# Reading an interface: a small helical binder on a LytTR family regulator

The target is a LytTR family transcriptional regulator from Eisenbergiella.

Target sequence: MKVRIERIGAGQKEEALLRLAKEDGSTEKLRTYIETDSWKKVSILCKKEEKLHRIDSDTVFYVESVREIQSIHTADEVYETRERLYVLEKLLPASFIRISRSVILNLDKVRLYRPILNGLMEAGLENGESVYISRKYLKEVRDRILEEAK

Starting binder sequence: MSAAERFRRLKPREQNMVVLRLVRELRERKQAGREGRRSRRIRAEVAAFLRINGWTDRQVEQFLDFFL

Computed backbone of the complex, before any changes:
Amino acid sequence: MKVRIERIGAGQKEEALLRLAKEDGSTEKLRTYIETDSWKKVSILCKKEEKLHRIDSDTVFYVESVREIQSIHTADEVYETRERLYVLEKLLPASFIRISRSVILNLDKVRLYRPILNGLMEAGLENGESVYISRKYLKEVRDRILEEAK
Amino acid sequence: MSAAERFRRLKPREQNMVVLRLVRELRERKQAGREGRRSRRIRAEVAAFLRINGWTDRQVEQFLDFFL
Repeated sequence: MKVRIERIGAGQKEEALLRLAKEDGSTEKLRTYIETDSWKKVSILCKKEEKLHRIDSDTVFYVESVREIQSIHTADEVYETRERLYVLEKLLPASFIRISRSVILNLDKVRLYRPILNGLMEAGLENGESVYISRKYLKEVRDRILEEAK
Repeated sequence: MSAAERFRRLKPREQNMVVLRLVRELRERKQAGREGRRSRRIRAEVAAFLRINGWTDRQVEQFLDFFL
């Protein structure tokens, strides 16, 4: 199936048109997936205190890898996952971006950006935590931050 | 109410968004080769908003250098 994406102006309603030769259970699932904006959210299976949790990506502030342990940080809880950062980058929604070798940040949780010493950029999060954007990741991160400002 | 007063009353996230939208316009103009009087006005406006929150000229310059 070919897909066409068109950018629309501010204030216009987003819509989807499916041109299908047949309608069946599979196309109904696709319609529902689009209507509920399910493509914008992901659930992650994580562990905390030896118990499994399924958490929604829209509650995640950032993911950090330290000594091969991936920690998923929400507003006030920390969970663990065995998924490597490069896998998580592909699975997580577009608001998530790699900002350093060890951190994936959810741009939707940032309340401010502030320069600090040595040319680093601090991303201050809505829960009061901070993460730091390395210059090595500058180009992609900069472009993504400005695109999200629309 | 002045633009500065309106900016001060915004929550930090809202202030961030106002600033980033202006920076986005600056970057688009730079990429189009349009760095004249309007770009200088927008740059001055960004600097003025950041200074409301106590940023030094050096911090403003570092911020713009990061994004532009």

Every structure and every outcome described here is computed; none has been measured at the bench.

## The middle of helix 2

Trial 1 is N16Y. In the starting design, the binder's N16 sits on helix 2 and rests against R111, L112 and Y113 of a target strand. The edit replaces a small polar side chain with a large aromatic one.

Were the binder to take on N16Y, the predicted result would be a large loss of binding. Y16 still reaches L112 and Y113 but loses R111, while the binder's L20 and F63 both lose their contact with Y113. Tyrosine's bulk is probably hard to fit here. The starting design remains the current lead.

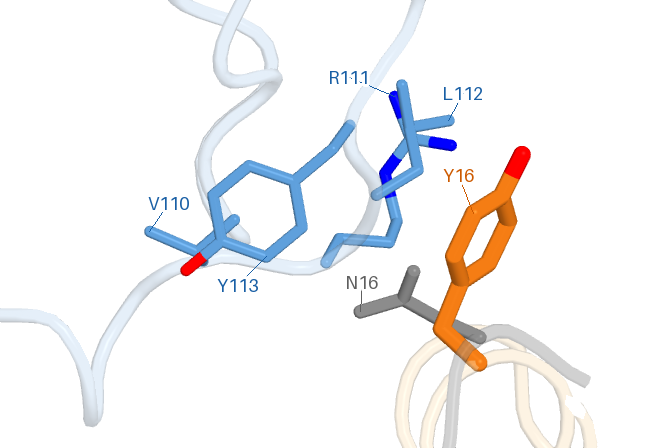
Close-up of N16Y beside the target's V110, R111, L112 and Y113 (old side chain gray, new one orange, target residues blue). Dashes in these pictures mark polar contacts in a single prediction; the text follows the consensus of the predictions, so the two can differ.

Trial 2 is R21E, one helical turn further along. The side chain of R21 hydrogen-bonds to the backbone of the target's A149 and also packs against that residue. The edit reverses its charge.

The comment to attach to R21E is that it seems to hurt binding, by a plain margin in the prediction. E21 keeps only a faint touch on A149 and K150. The likely reason is the lost hydrogen bond. The lead is unchanged.

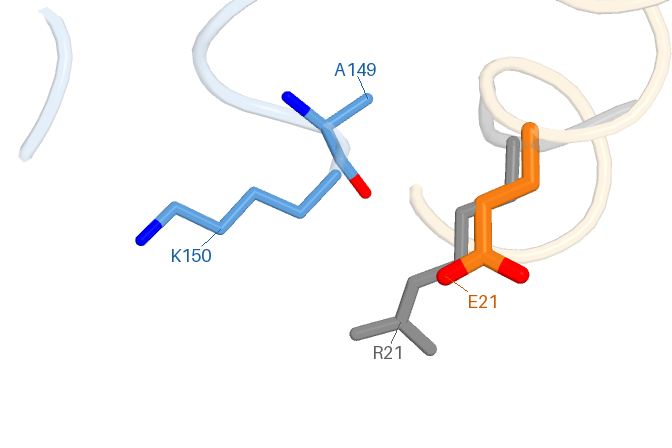
Close-up of R21E beside the target's A149 and K150.

## The loop and the end of helix 4

Trial 3 is W55M. W55 lies in the loop before helix 4 and packs on the target's Y113, R114 and P115. Methionine is also hydrophobic, but slimmer and more flexible.

Predicted binding with W55M improves. M55 keeps R114 and P115 and gives up Y113, while the side chain of the binder's Q59 gains a hydrogen bond to the backbone of P115. A less bulky residue may let the neighboring helix settle better. W55M is carried forward, and the design containing it is the current lead.

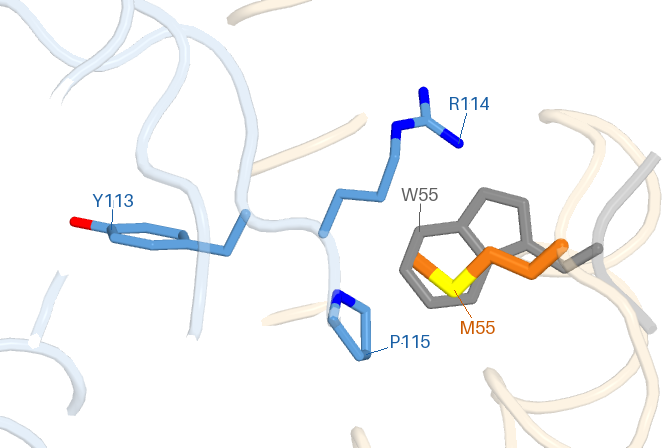
Close-up of W55M beside the target's Y113, R114 and P115.

Trial 4 is F67L, near the end of helix 4. F67 packs on the target's Y113, I145 and L146, joining a strand to a helix. Leucine keeps the greasy character but not the ring.

Were the binder to take on F67L, the predicted result would be a loss of binding. L67 touches only R142. Nearby, D65 forms a salt bridge with R135 and F66 reaches G119 and L120, yet these gains do not make up the difference. Leucine is probably too small to span the same surface. The lead stands.

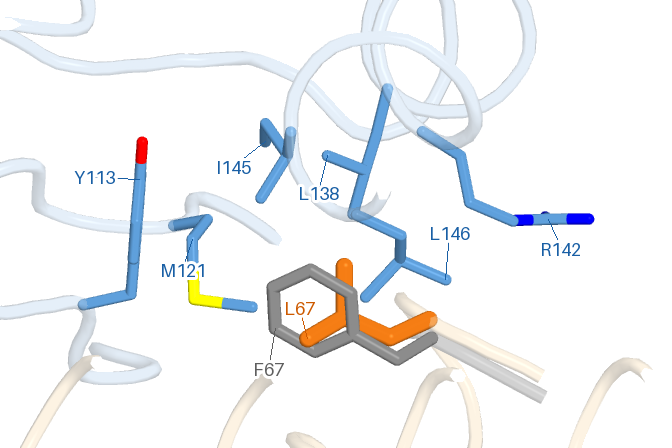
Close-up of F67L beside the target's Y113, M121, L138, R142, I145 and L146.

## The start of helix 2 and its neighbors

Trial 5 is P12Y. P12 stands near the start of helix 2 and packs on the target's R111. Tyrosine offers a much larger surface to the same partner.

The comment to attach to P12Y is that it seems to hurt predicted binding. Y12 still packs on R111, so the contacts do not explain the loss. The lead does not change.

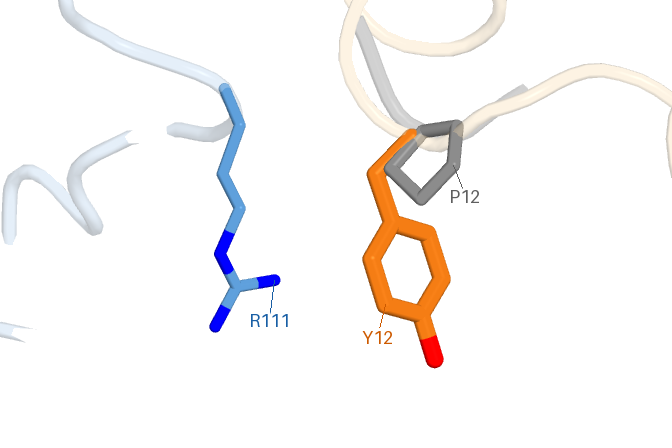
Close-up of P12Y beside the target's R111.

Trial 6 combines R13E, Q59Y and F63R. On helix 2, the side chain of R13 hydrogen-bonds to the backbone of the target's D108 and forms a salt bridge with E126. On helix 4, the side chain of Q59 hydrogen-bonds to the backbone of P115, and F63 packs on Y113 and P115.

Predicted binding with the three edits worsens greatly. The model offers no trustworthy placement for the changed binder, so there are no new contacts to read. R13E would set a negative charge near two acidic target residues, a plausible contributor, but the trial cannot divide the blame. The lead stays as it was.

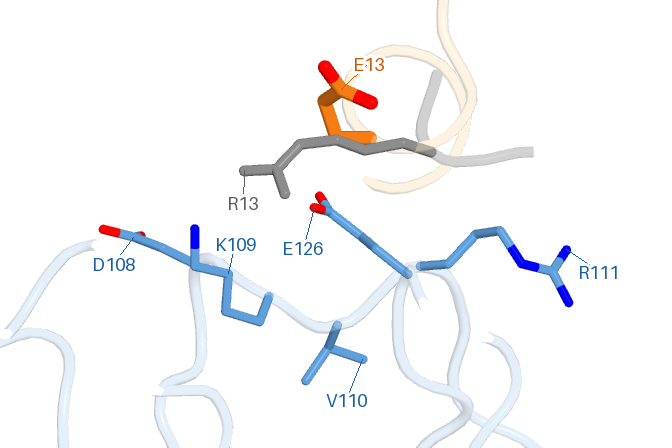
Close-up of R13E, from the trial that also holds Q59Y and F63R, beside the target's D108, K109, V110, R111 and E126.

## Helix 2 against the strand

Trial 7 is N16L. The current lead still has the original N16, packed on the target's R111, L112 and Y113. Leucine is similar in size to asparagine but hydrophobic.

Were the binder to take on N16L, the predicted result would be an improvement in binding. L16 keeps all three partners and adds V110, although M17 loses A149 and L20 loses Y113. A compact greasy side chain probably suits this patch better than a polar one. N16L is carried forward, so the current lead now has L16 and M55.

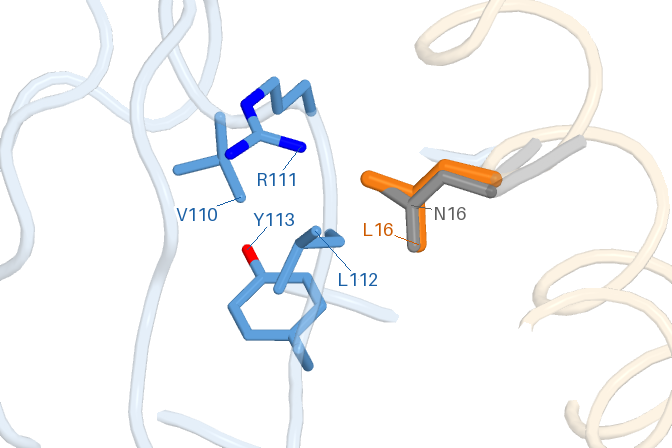
Close-up of N16L beside the target's V110, R111, L112 and Y113.

## Helix 4 over P115, and helix 3

Trial 8 combines R38E, Q62M and F63W. R38, on helix 3, has no steady contact with the target. Q62 packs on the target's P115, and F63 on Y113 and P115.

The comment to attach to this trio is that it seems not to matter for predicted binding. E38 still touches nothing steadily, and M62 still packs on P115. W63 packs on P115 too, and its side chain gains a hydrogen bond to the backbone of Y113. Meanwhile R21 loses its packing on A149, and R27 loses both its packing on R142 and its salt bridge with D143. Gains and losses may offset each other. The lead is kept.

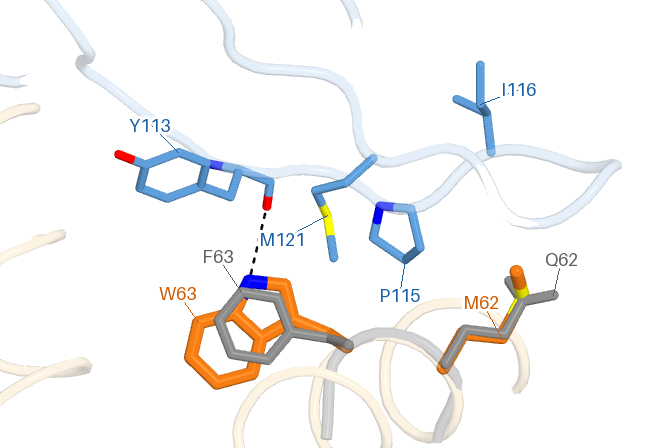
Close-up of F63W and Q62M beside the target's Y113, P115, I116 and M121.

Trial 9 is Q62M alone, with Q62 again packed on the target's P115.

Predicted binding with Q62M holds. M62 packs on the same proline, which suggests that this spot needs some side-chain bulk more than polarity. The lead is kept.

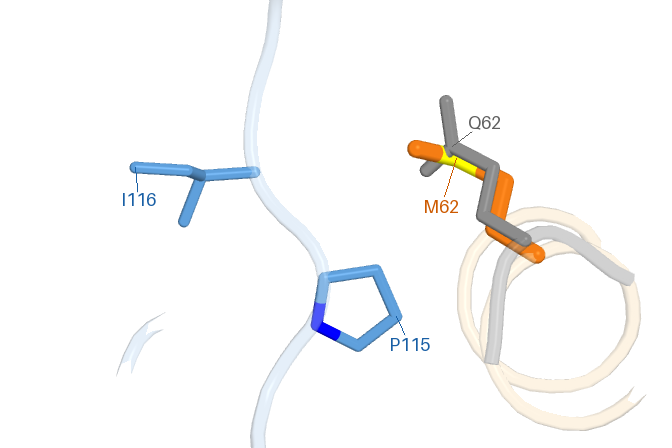
Close-up of Q62M beside the target's P115 and I116.

Trial 10 is F67E. It returns to the phenylalanine that packs on the target's Y113, I145 and L146, and puts a negative charge in its place.

Were the binder to take on F67E, the predicted result would be a large loss of binding. The model no longer places the binder reliably. A charged group is probably costly to bury against such a hydrophobic surface. The lead stands.

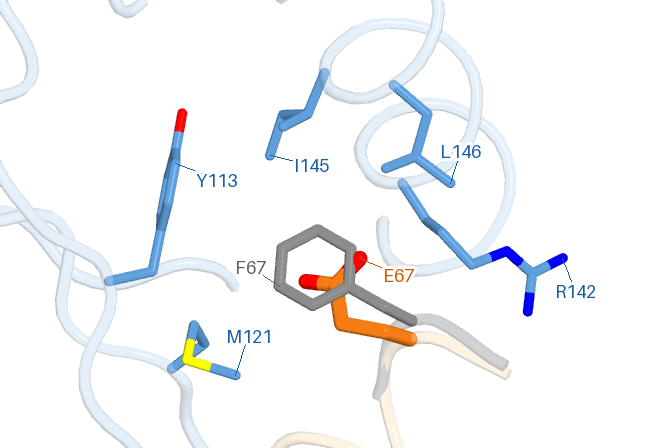
Close-up of F67E, laid onto the earlier design's pose, beside the target's Y113, M121, R142, I145 and L146.

Trial 11 is R38E alone, a charge reversal at a helix 3 residue without a steady target contact.

The comment to attach to R38E is that it seems not to matter for predicted binding. E38 makes no steady contact either, which fits a position away from the interface. The lead is unchanged.

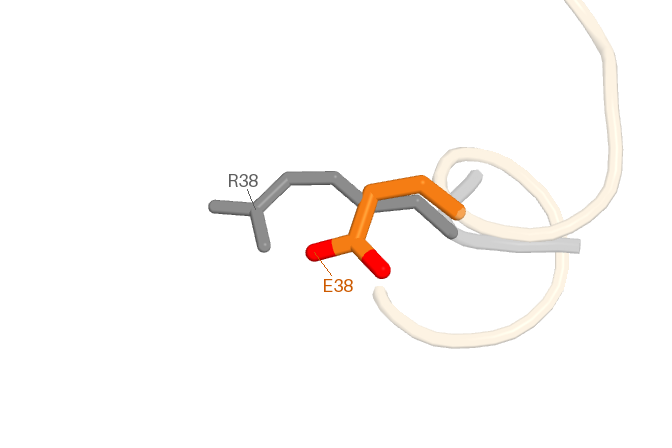
Close-up of R38E, with no target residue close enough to be drawn.

## Helices 2 and 4 together

Trial 12 combines L16R, Q62V and F67Y. In the lead, L16 packs on the target's V110, R111, L112 and Y113; Q62 packs on P115; and F67 packs on Y113, I145 and L146.

Predicted binding with the three edits worsens greatly, and no reliable placement emerges. L16R would bring a positive charge close to the target's R111, which may contribute, but the edits are not separated. The lead remains.

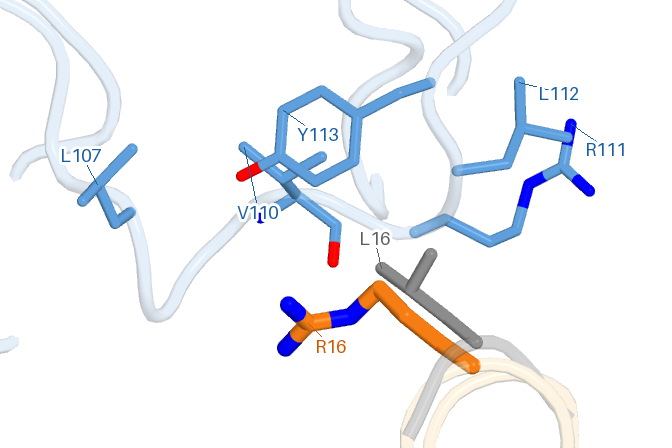
Close-up of L16R, from the trial that also holds Q62V and F67Y, beside the target's L107, V110, R111, L112 and Y113.

Trial 13 combines P12A, R24K and L68I. P12 now only grazes the target's R111, R24 packs on L146, and L68, at the end of the chain, lightly meets R142.

Were the binder to take on all three, the predicted result would be no change in binding. A12 packs on R111, and the side chain of K24 hydrogen-bonds to the backbone of L146 and A149. I68 has no steady contact, though F67 gains R142. Against this, L20 and R21 lose A149, and V23 loses L146. The mixed contacts fit a neutral result. The lead is kept.

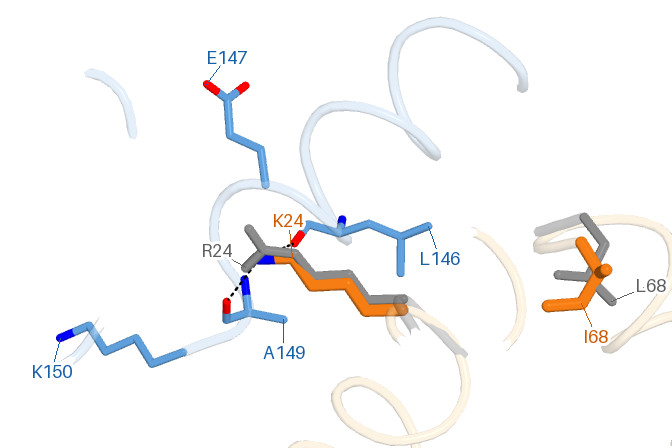
Close-up of R24K and L68I beside the target's L146, E147, A149 and K150.

Trial 14 is R24K alone, exchanging one positively charged side chain for another where R24 packs on the target's L146.

The comment to attach to R24K is that it seems not to matter for predicted binding. K24 packs on L146 as before, probably because both side chains are long and carry the same charge. The lead is unchanged.

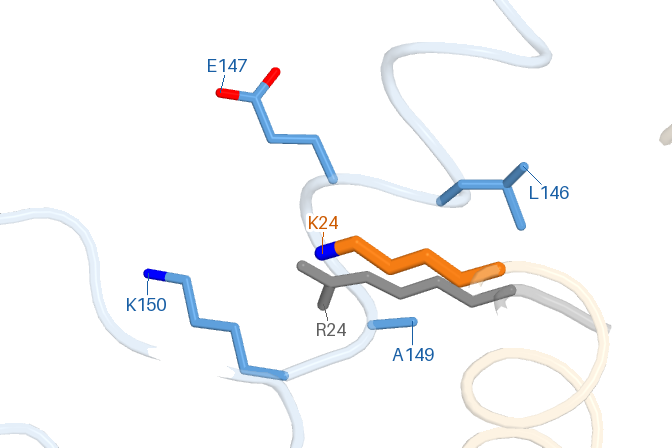
Close-up of R24K beside the target's L146, E147, A149 and K150.

Trial 15 combines R13K, L16G and R27E. The side chain of R13 hydrogen-bonds to the backbone of the target's L107 and V110, and the residue packs on and forms a salt bridge with D108. L16 packs on V110, R111, L112 and Y113. R27 packs on R142 and L146 and pairs with D143, despite the like charge of R142.

Predicted binding with the three edits worsens greatly, and the binder takes a different pose. K13 now packs on R111 and Y113 and shares a backbone-to-backbone hydrogen bond with R111. G16 scarcely meets Y113. E27 forms salt bridges with K139 and R142, but these do not rescue the design. Glycine's lack of a side chain may contribute, though no single edit can be blamed. The lead stands.

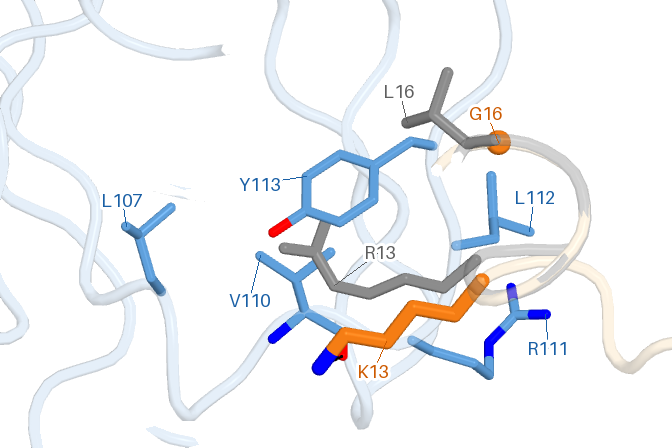
Close-up of R13K and L16G, with the old binder laid onto the new pose, beside the target's L107, V110, R111, L112 and Y113.

## Around position 63, the loop and position 16

Trial 16 combines L22A, F63W and L64F. L22, on helix 2, and L64, on helix 4, have no steady contact with the target. F63 packs on the target's Y113 and P115.

Were the binder to take on all three, the predicted result would be an improvement in binding. A22 and F64 still make no steady contact. W63 packs on P115, and its side chain hydrogen-bonds to the backbone of Y113. R13 gains packing on E126, and M17 and R24 on A149; L16 loses L112, and R27 loses R142 and D143. The new hydrogen bond may help, but the trial does not isolate it. All three edits are carried forward into the current lead.

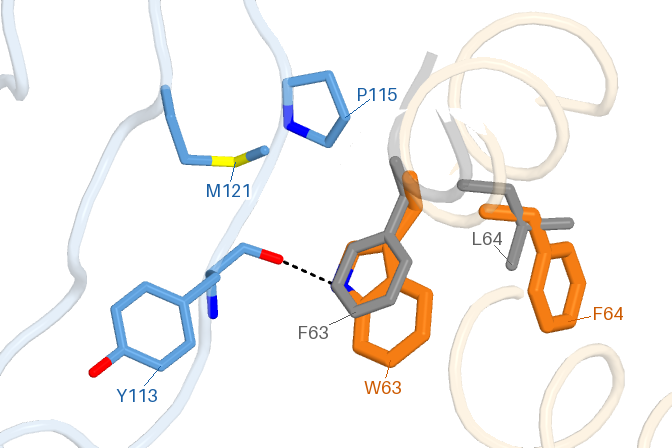
Close-up of F63W and L64F beside the target's Y113, P115 and M121.

Trial 17 is M55F. In the loop, M55 packs on the target's L112 and R114, and the edit brings back an aromatic ring, smaller than the original tryptophan.

The comment to attach to M55F is that it seems not to matter for predicted binding. F55 keeps both partners and adds P115, but the extra contact brings no visible benefit. Either hydrophobic side chain appears to fit. The lead is kept.

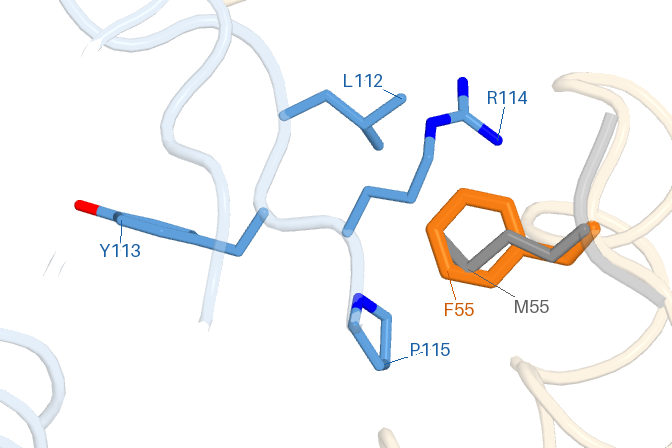
Close-up of M55F beside the target's L112, Y113, R114 and P115.

Trial 18 is L16Y. L16 packs on the target's V110, R111 and Y113, and tyrosine would add both a ring and a polar group.

Predicted binding with L16Y worsens greatly. Y16 packs on L112 and Y113, and its side chain hydrogen-bonds to the backbone of Y113, but V110 and R111 are lost. R13 also loses its hydrogen bond to the backbone of V110. As with N16Y, tyrosine is probably too bulky here, and one new hydrogen bond does not compensate. The lead is unchanged.

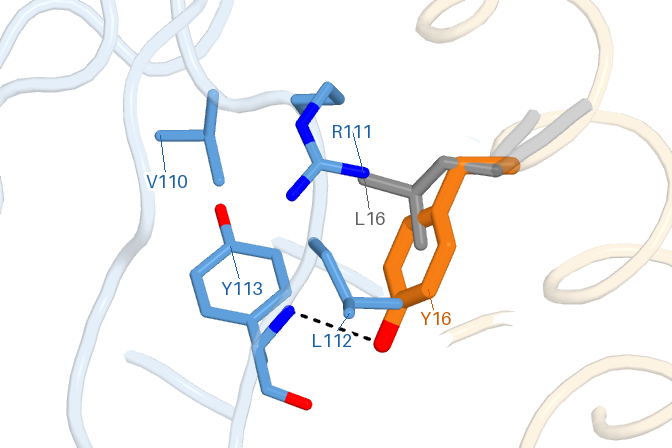
Close-up of L16Y beside the target's V110, R111, L112 and Y113.

## The overall best design

The overall best is the lead set in Trial 16: the starting design with N16L, L22A, W55M, F63W and L64F. Its predicted binding is far better than that of the start.

Final binder sequence: MSAAERFRRLKPREQLMVVLRAVRELRERKQAGREGRRSRRIRAEVAAFLRINGMTDRQVEQWFDFFL

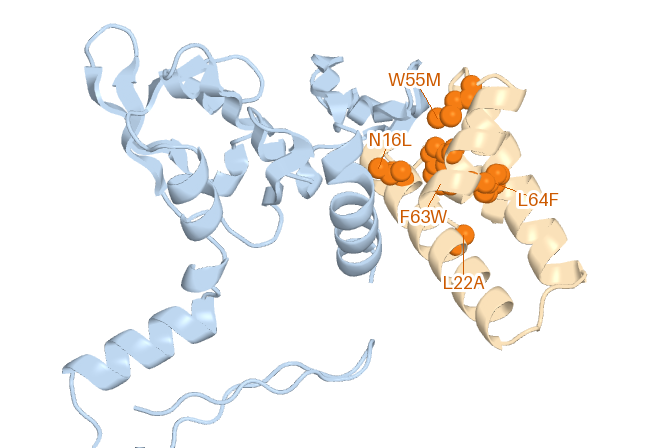
The whole final complex, with the target pale blue, the binder pale orange, and the side chains that differ from the start shown as orange spheres.

## What this target wants from a binder

The predictions favor a two-helix grip. Helix 2 lies along the target's strand residues V110 to Y113 and reaches A149, while helix 4 covers Y113, P115 and the helical surface around I145 and L146.

Position 16 calls for a compact hydrophobic side chain. Leucine is favored over asparagine, and tyrosine fares far worse in both backgrounds tried. Arginine and glycine appear only in combinations that fail badly, so their own effects remain uncertain.

Position 67 favors phenylalanine. Leucine is worse and glutamate far worse; tyrosine was tried only within a failing combination. A large hydrophobic ring is the safest choice.

Along helix 2, arginine at 21 is favored over glutamate, while 24 accepts arginine or lysine. Arginine at 13 makes several hydrogen bonds to the target's backbone and a salt bridge with D108, so it is sensible to keep, although its replacements were never tested alone. The same caution applies to R27. At position 12, tyrosine is unfavorable for reasons the contacts do not show; alanine is tolerated alongside two other edits.

In the loop, position 55 favors methionine over tryptophan, with phenylalanine about equal to methionine. Position 62 accepts glutamine or methionine against P115. Position 63 suits an aromatic residue: tryptophan belongs to the best design, but its separate contribution is unknown, as are those of A22 and F64.

What to avoid is acidic charge at positions 21 and 67, and tyrosine at position 16. More broadly, the number of contacts is a poor guide by itself: M55F gains a partner without any predicted benefit, and L16Y gains a hydrogen bond yet is predicted to bind far worse.